Changing an antibody Fv against a bacterial addiction module component

The surface this antibody covers is built mainly from two helical stretches and the loops near them, with hydrophobic side chains lying among polar and charged ones. It belongs to a bacterial protein described as an addiction module component. All structures and binding outcomes here are computed predictions, and none is measured in an assay.

Target: MSKDEYLIIYPIPSLVSTLISRERDKGSPLTEEEVIEIRDNCEAVAVPPDVARKIDEARGYLDIDPENCWEEWQRARKEPMDS

Starting Fv: VH: QVQLVQSGAEVKKPGASVKVSCKASGYNFTKRYMHWVRQAPGQGLEWMGRIYLKDGDTKYAPRLQDRVTMTRDTSTSTVYMELSSLRSEDTAVYYCARLGSIDKEYWGQGTTVTVSS VL: DVVMTQSPLSLPVTLGQPASISCKSSQSLEDLLGFSAVNWFQQRPGQSPRRLIYEVMFRDSGVPDRFSGSGSGTDFTLKISRVEAEDVGVYYCMQSNDVPDTFGQGTRLEIK

Predicted starting complex, target first:
Amino acid sequence: MSKDEYLIIYPIPSLVSTLISRERDKGSPLTEEEVIEIRDNCEAVAVPPDVARKIDEARGYLDIDPENCWEEWQRARKEPMDS
Amino acid sequence: QVQLVQSGAEVKKPGASVKVSCKASGYNFTKRYMHWVRQAPGQGLEWMGRIYLKDGDTKYAPRLQDRVTMTRDTSTSTVYMELSSLRSEDTAVYYCARLGSIDKEYWGQGTTVTVSS
Amino acid sequence: DVVMTQSPLSLPVTLGQPASISCKSSQSLEDLLGFSAVNWFQQRPGQSPRRLIYEVMFRDSGVPDRFSGSGSGTDFTLKISRVEAEDVGVYYCMQSNDVPDTFGQGTRLEIK
Repeated sequence: MSKDEYLIIYPIPSLVSTLISRERDKGSPLTEEEVIEIRDNCEAVAVPPDVARKIDEARGYLDIDPENCWEEWQRARKEPMDS
Repeated sequence: QVQLVQSGAEVKKPGASVKVSCKASGYNFTKRYMHWVRQAPGQGLEWMGRIYLKDGDTKYAPRLQDRVTMTRDTSTSTVYMELSSLRSEDTAVYYCARLGSIDKEYWGQGTTVTVSS
Repeated sequence: DVVMTQSPLSLPVTLGQPASISCKSSQSLEDLLGFSAVNWFQQRPGQSPRRLIYEVMFRDSGVPDRFSGSGSGTDFTLKISRVEAEDVGVYYCMQSNDVPDTFGQGTRLEIK
């Protein structure tokens, strides 16, 4: 094992899927405080980058960045769905 | 609104090639995988492959990999699937699908390809 | 290739009753630290497939909460708590843990 190998904190289930599910259960938009609380309490594992890449490929999408979760969540919610 | 619109039906002879297009309308084309799935008459679904739209990276089903090519044109938000050396067994409805888990998945309307002599 | 085996292949159900469809993989789908990319699709007659469940248990947008998914390892299940007339169709499981992605054979759900 390389002494310089670094690990990524990787939510499983994904943070974005957890937020979608929790917002659906709530029935109204999550507040910033709620998003941060969900992020801080989600299950995550520390994995090498190559393992994270394999999981990204199996998911078929990229998760939101936990360190910028509110801004990225706001963007994920705003994807255009109307004509 | 997000839509995947596929090219029209094709009738081909054995040994020919077919190229099916799938045009996406909507935002965020490049951070998505596009999958191709086909369904022969009366049969189940068969995964053919996928392409990552940002860099064009592809993975194909091994039993098709010597005959299938998937490409994309980011300027027109269009994905292409080309299948060569057609056989009668390739008669099917061909679907493109965006199967991203963070938003609503979308399927094209299907393209019927008929291979007959 | 990972083989996904569904049971039953034909599922007649009385309206309002529960339904359960099993999907078994030929190898464990938890090699990626317990992550399983198992999806469930519904195909109504004459229509494109529609995803119901992704990553074993998450419902896609617009999917009624009477649909649920569960499972781990090699055993995965789709449940419908109360079958409605609109649920008629063929259901497929799919795995994307290992290339090639593979579908189960399909389960035809019918109202008896």

Numbering runs sequentially along each chain, without an antibody scheme. Binder residues are marked heavy or light, and the others belong to the target. Each mutant is made from, and compared with, the reference: the best design so far, initially the starting Fv.

Q: What does heavy I102→P, in CDR-H3, do?

A: Predicted binding is improved, and this mutant becomes the reference. Isoleucine rests against target V16 and Y61; proline keeps both and adds I20. Its compact ring may fit this hydrophobic patch better while restraining the loop. The gain comes although heavy R98 loses its salt bridge to target E79 and heavy K104 leaves target M81.

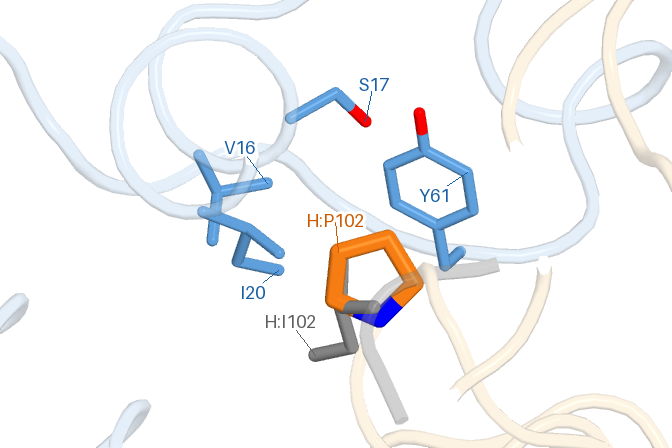
Heavy I102→P, with the old side chain gray, the new one orange, and target V16, S17, I20 and Y61 blue. In every panel, a dashed line is a polar contact in that particular model; only those that persist from model to model count as bonds in the text.

Q: How does heavy L99→Q/D103→N, also in CDR-H3, fare?

A: Predicted binding is about unchanged, so the reference stays. Heavy L99 has no stable partner, and glutamine only grazes target R59 and G60. Heavy N103 still lies against target I20 but, being neutral, loses the aspartate's salt bridge to R24. That bridge seems dispensable, unless the two changes offset each other.

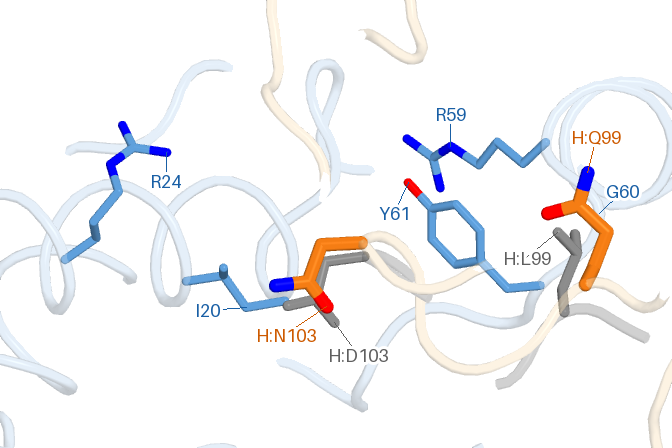
Heavy L99→Q/D103→N with target I20, R24, R59, G60 and Y61.

Q: What about heavy P102→W?

A: The calculation disfavors it. Tryptophan keeps target V16 and reaches A76, but gives up I20 and Y61. The large indole probably cannot settle where the small proline ring sits.

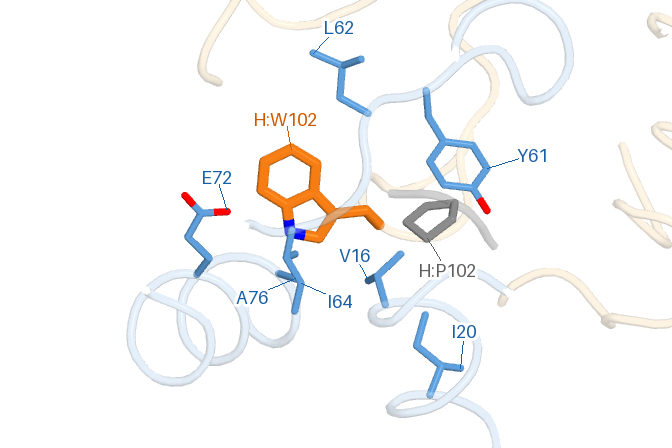
Heavy P102→W with target V16, I20, Y61 and A76.

Q: In CDR-H2, what follows from heavy D57→E?

A: The mutant scores about level with the reference. Aspartate makes no lasting contact, while the longer glutamate comes near target E57. Like charges repel, but any cost here is too small to show.

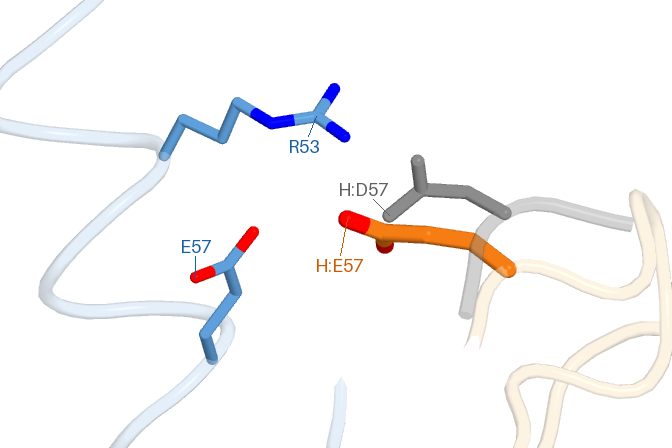
Heavy D57→E with target R53 and E57.

Q: How does light E55→F, in CDR-L2, compare?

A: It brings a large predicted loss. Glutamate lies against target Y61 and hydrogen-bonds to it, a bond that phenylalanine cannot supply. The mutant cannot be placed on the target with confidence, so blaming the missing bond or the added bulk remains an inference.

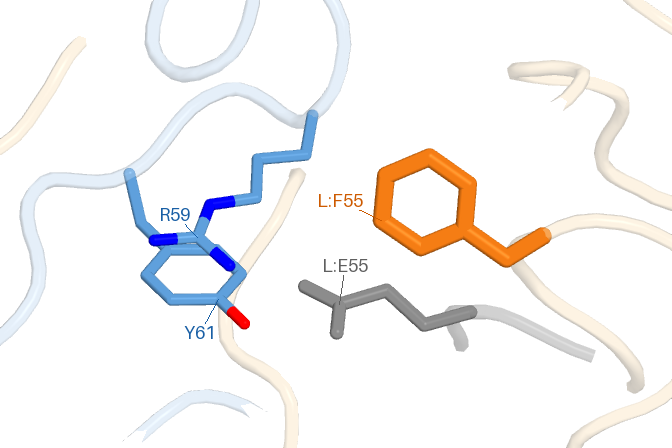
Light E55→F with target R59 and Y61.

Q: And a small polar side chain there, light E55→S?

A: Predicted binding is reduced. Serine only brushes target Y61, without the hydrogen bond, and light L33 loses contact with target V47. Polarity alone appears insufficient when the side chain is this short.

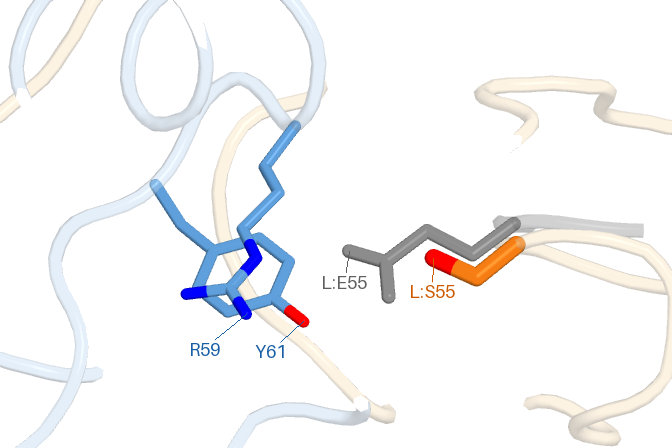
Light E55→S with target R59 and Y61.

Q: Back in CDR-H3, what does heavy K104→L do?

A: It underperforms the reference in silico. Lysine has only glancing contact with target E79 and P80, and leucine has no consistent partner. Such faint contacts explain little, though a positive charge near this acidic stretch may help at a distance.

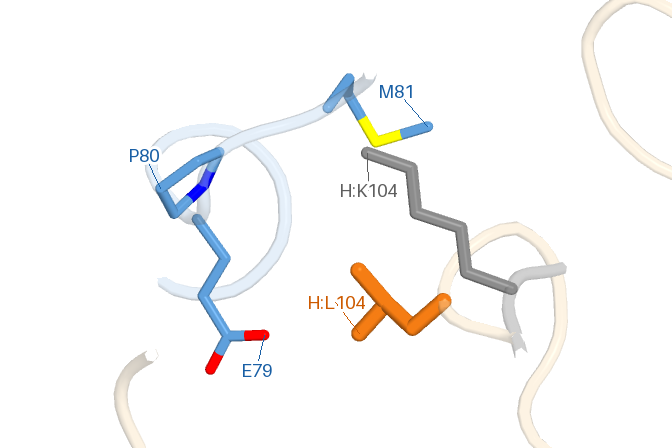
Heavy K104→L with target E79, P80 and M81.

Q: Where does heavy L99→D land?

A: The calculation has no real preference. Aspartate skims target G60 and Y61, where leucine has no firm contact, and light R59 no longer sits close to the like-charged target R24. Together with the glutamine result, this suggests that heavy position 99 is tolerant.

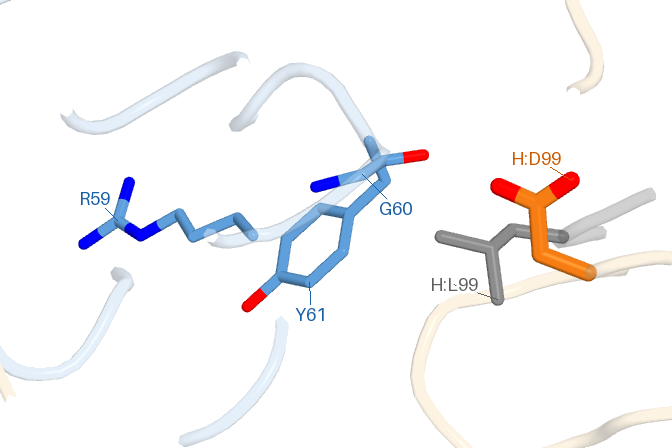
Heavy L99→D with target R59, G60 and Y61.

Q: What happens with light F35→Q/E55→M, spanning CDR-L1 and CDR-L2?

A: The pair scores far below the reference. No reliable bound arrangement emerges, so only the old contacts can be read: light F35 lies on target I55, A58 and R59, and light E55 bonds to target Y61. Losing either the aromatic face or the carboxylate could matter, and this mutant cannot divide the blame.

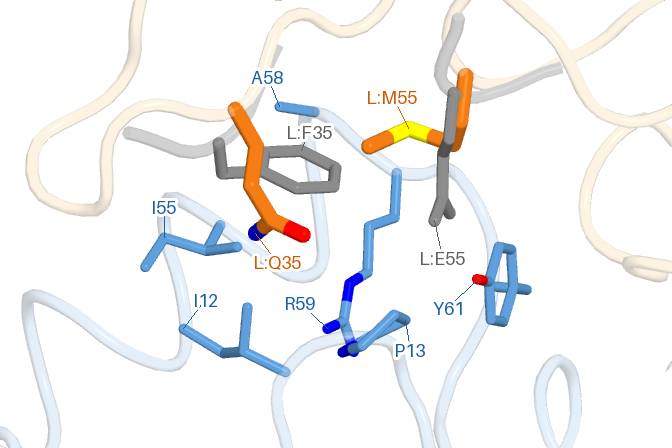
Light F35→Q/E55→M with target I55, A58, R59 and Y61.

Q: How about heavy K104→Y/light Y54→H, which pairs CDR-H3 with a framework position?

A: The result is a predicted loss. Heavy Y104 meets target D82, replacing lysine's faint contacts, while light H54 lacks the tyrosine's hydrogen bond to target S17. The binder also shifts. Heavy K31 gains a salt bridge to target E72, and heavy Y52 and L99 reach target L62 and Y61, respectively. Meanwhile light L32, F58 and R59 lose their respective contacts with target I55, S17 and R24. The heavy chain's gains apparently fail to repay the light chain's losses, but neither change is isolated.

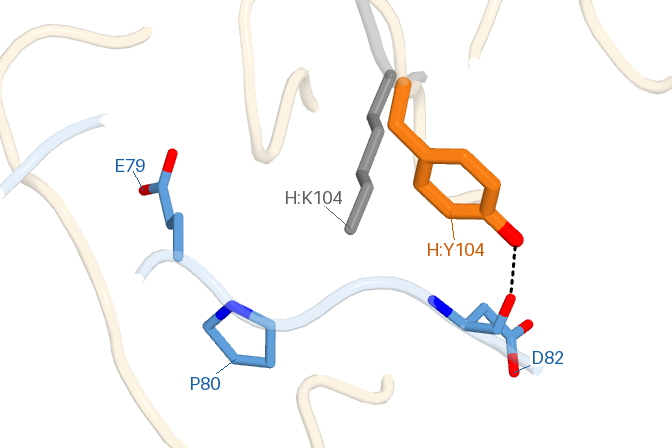
Heavy K104→Y with target E79, P80 and D82.

Q: In CDR-L1, what does light G34→P do?

A: Predicted binding is greatly improved, and the mutant, now carrying both prolines, becomes the reference. Glycine has no persistent contact, whereas proline sits against target I12 and I55. Nearby, light L33 trades target V47 for K54, and light L32 leaves target I55. Proline plausibly helps by covering hydrophobic surface and by stiffening a loop that would otherwise give up more freedom on binding.

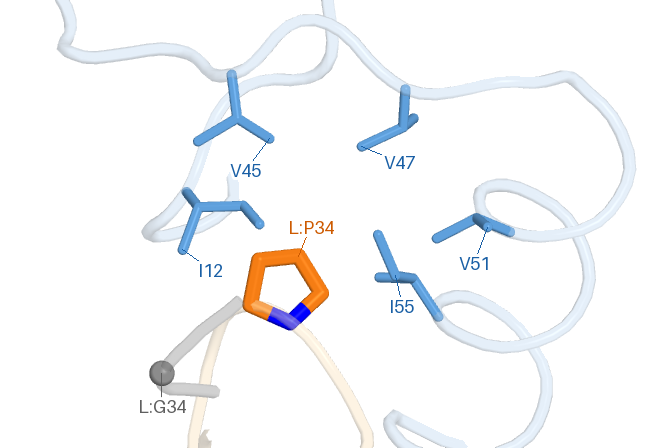
Light G34→P with target I12, V45, V47, V51 and I55.

Q: What comes of light S61→T, in CDR-L2?

A: Predicted binding is essentially unchanged, and the change is not kept. Both side chains merely graze target R24, leaving the extra methyl group little to do. A salt bridge appears between heavy K59 and target E57 without evident benefit.

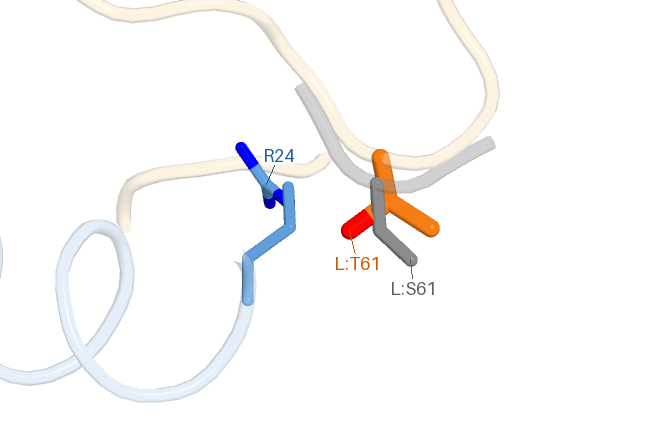
Light S61→T with target R24.

Q: How does heavy S101→I, in CDR-H3, fare?

A: It scores below the reference. Serine is in marginal contact with target E79, and isoleucine scarcely reaches Y61 and P80. Heavy R32 also loses its salt bridge to target E79. These contacts leave the cause unclear; a branched, largely unburied hydrophobic side chain may suit the loop poorly.

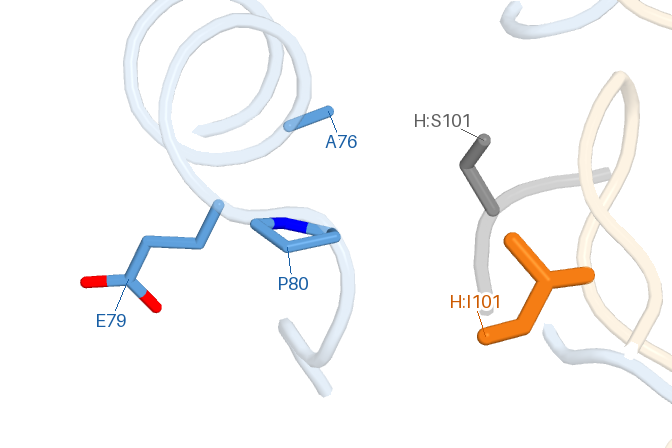
Heavy S101→I with target A76, E79 and P80.

Q: And heavy R32→K, in CDR-H1?

A: It roughly ties with the reference in silico. Lysine keeps the charge but not the salt bridge to target E79, and heavy V2 comes away from target P80. That bridge therefore seems to count for little, and is unlikely to explain the previous loss alone.

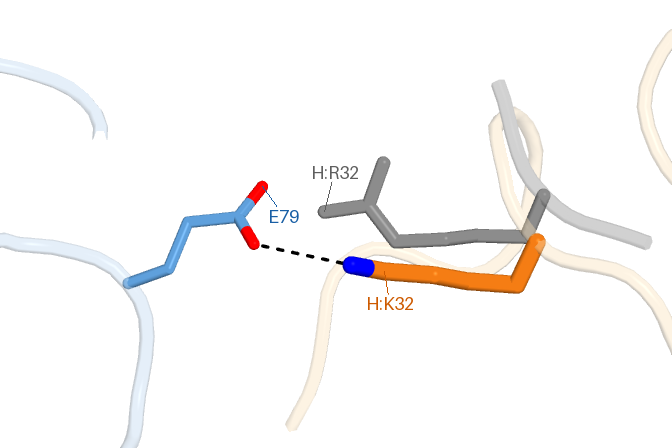
Heavy R32→K with target E79.

Q: What about heavy G100→Y/light S96→K, in CDR-H3 and CDR-L3?

A: This is a predicted gain, and both changes enter the reference. Heavy G100 hardly meets target E79, while tyrosine lies against P80, a common pairing of aromatic and proline rings. Light K96 stays on target A58 but lacks serine's hydrogen bond to its backbone. The binder shifts: heavy K31 and R32 meet target D82, and the arginine's salt bridge moves there from E79. Heavy V2 leaves target P80, and light A37 leaves target A58. The tyrosine is a tempting explanation, but the credit belongs to the pair.

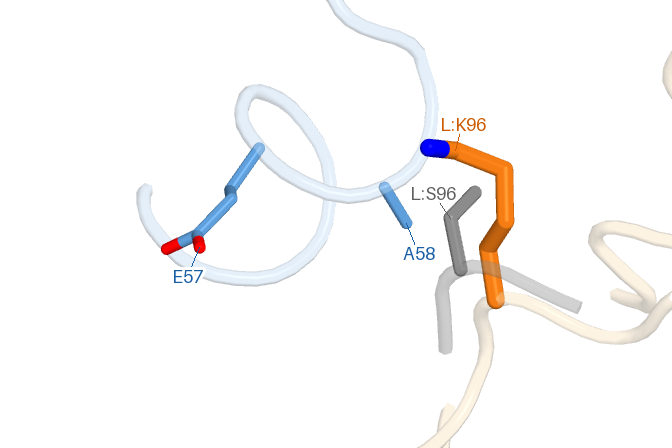
Light S96→K with target E57 and A58.

Q: On this reference, what does heavy R32→G do?

A: Predicted binding stays about the same, so arginine remains. Its contacts with target M81 and D82, salt bridge included, shrink to a slight touch on M81. Heavy Y100 gains a backbone-to-backbone hydrogen bond with target M81, which may compensate, while heavy P102 loses contact with that methionine. Again a salt bridge from this position looks optional.

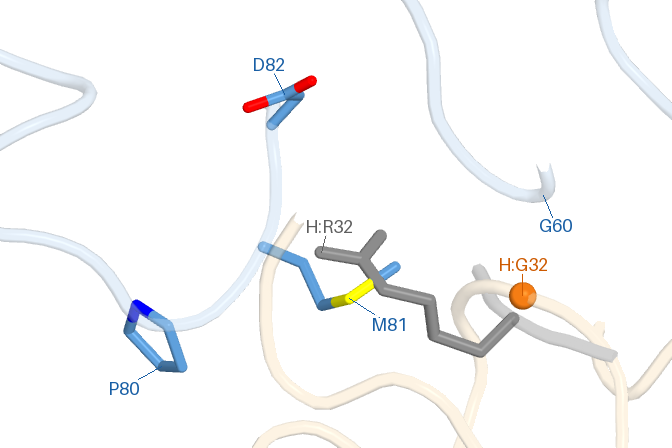
Heavy R32→G with target G60, P80, M81 and D82.

Q: Where does light E55→T fall?

A: It is disfavored by the calculation. Threonine keeps neither the packing nor the hydrogen bond with target Y61, and heavy K31 loses target D82. Like serine, it is probably too short to stand in for glutamate.

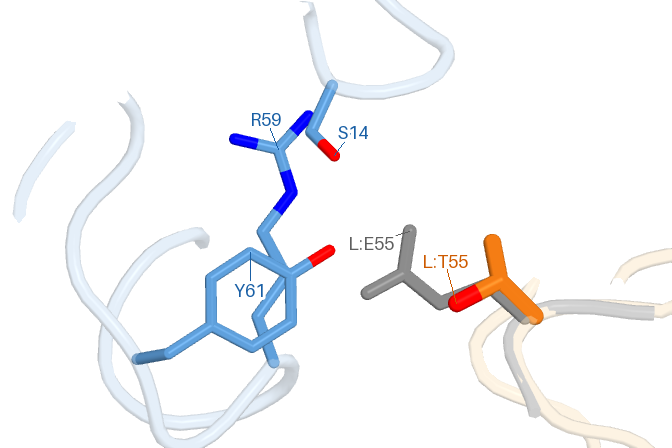
Light E55→T with target S14, R59 and Y61.

The best design overall carries heavy G100→Y/I102→P and light G34→P/S96→K. It scores far above the starting Fv, and its interface is predicted with confidence.

Final Fv: VH: QVQLVQSGAEVKKPGASVKVSCKASGYNFTKRYMHWVRQAPGQGLEWMGRIYLKDGDTKYAPRLQDRVTMTRDTSTSTVYMELSSLRSEDTAVYYCARLYSPDKEYWGQGTTVTVSS VL: DVVMTQSPLSLPVTLGQPASISCKSSQSLEDLLPFSAVNWFQQRPGQSPRRLIYEVMFRDSGVPDRFSGSGSGTDFTLKISRVEAEDVGVYYCMQKNDVPDTFGQGTRLEIK

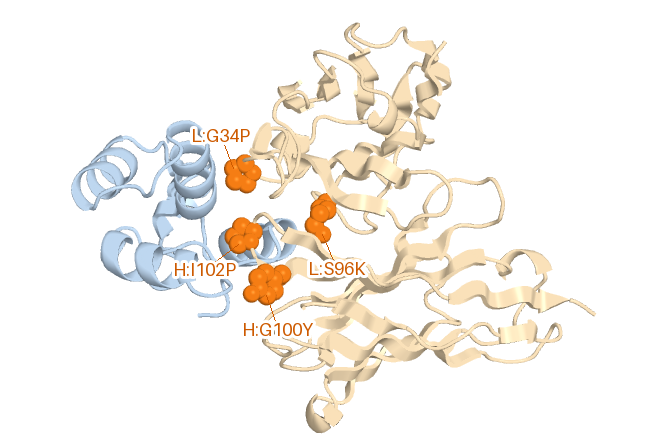
The whole final complex, with the target pale blue, the binder pale orange, and side chains that differ from the start as orange spheres.

What, then, does this target want from a binder? The predictions favor compact, rigid, nonpolar residues on its hydrophobic patches. In the final model, light P34 covers target I12, V45, V51 and I55, and heavy P102 covers target V16, I20, Y61 and M81. They also favor glutamate at light 55, apparently for its reach and its hydrogen bond to target Y61, since every replacement tried does worse.

Heavy Y100 on target P80 and light K96 on target A58 are favored together. Lysine at heavy 104 and a small serine at heavy 101 are preferred to the hydrophobic alternatives tried. The aromatic light F35, against target I55 and A58, and light Y54, bonded to target S17, look worth keeping, though each is changed only alongside another residue.

The predictions argue against great bulk at heavy 102 and against short or nonpolar side chains at light 55. They are largely indifferent to the changes tried at heavy 32, 57, 99 and 103 and at light 61, even where a salt bridge disappears. On this surface, they favor close hydrophobic fit and a well-placed hydrogen bond over additional charge pairs.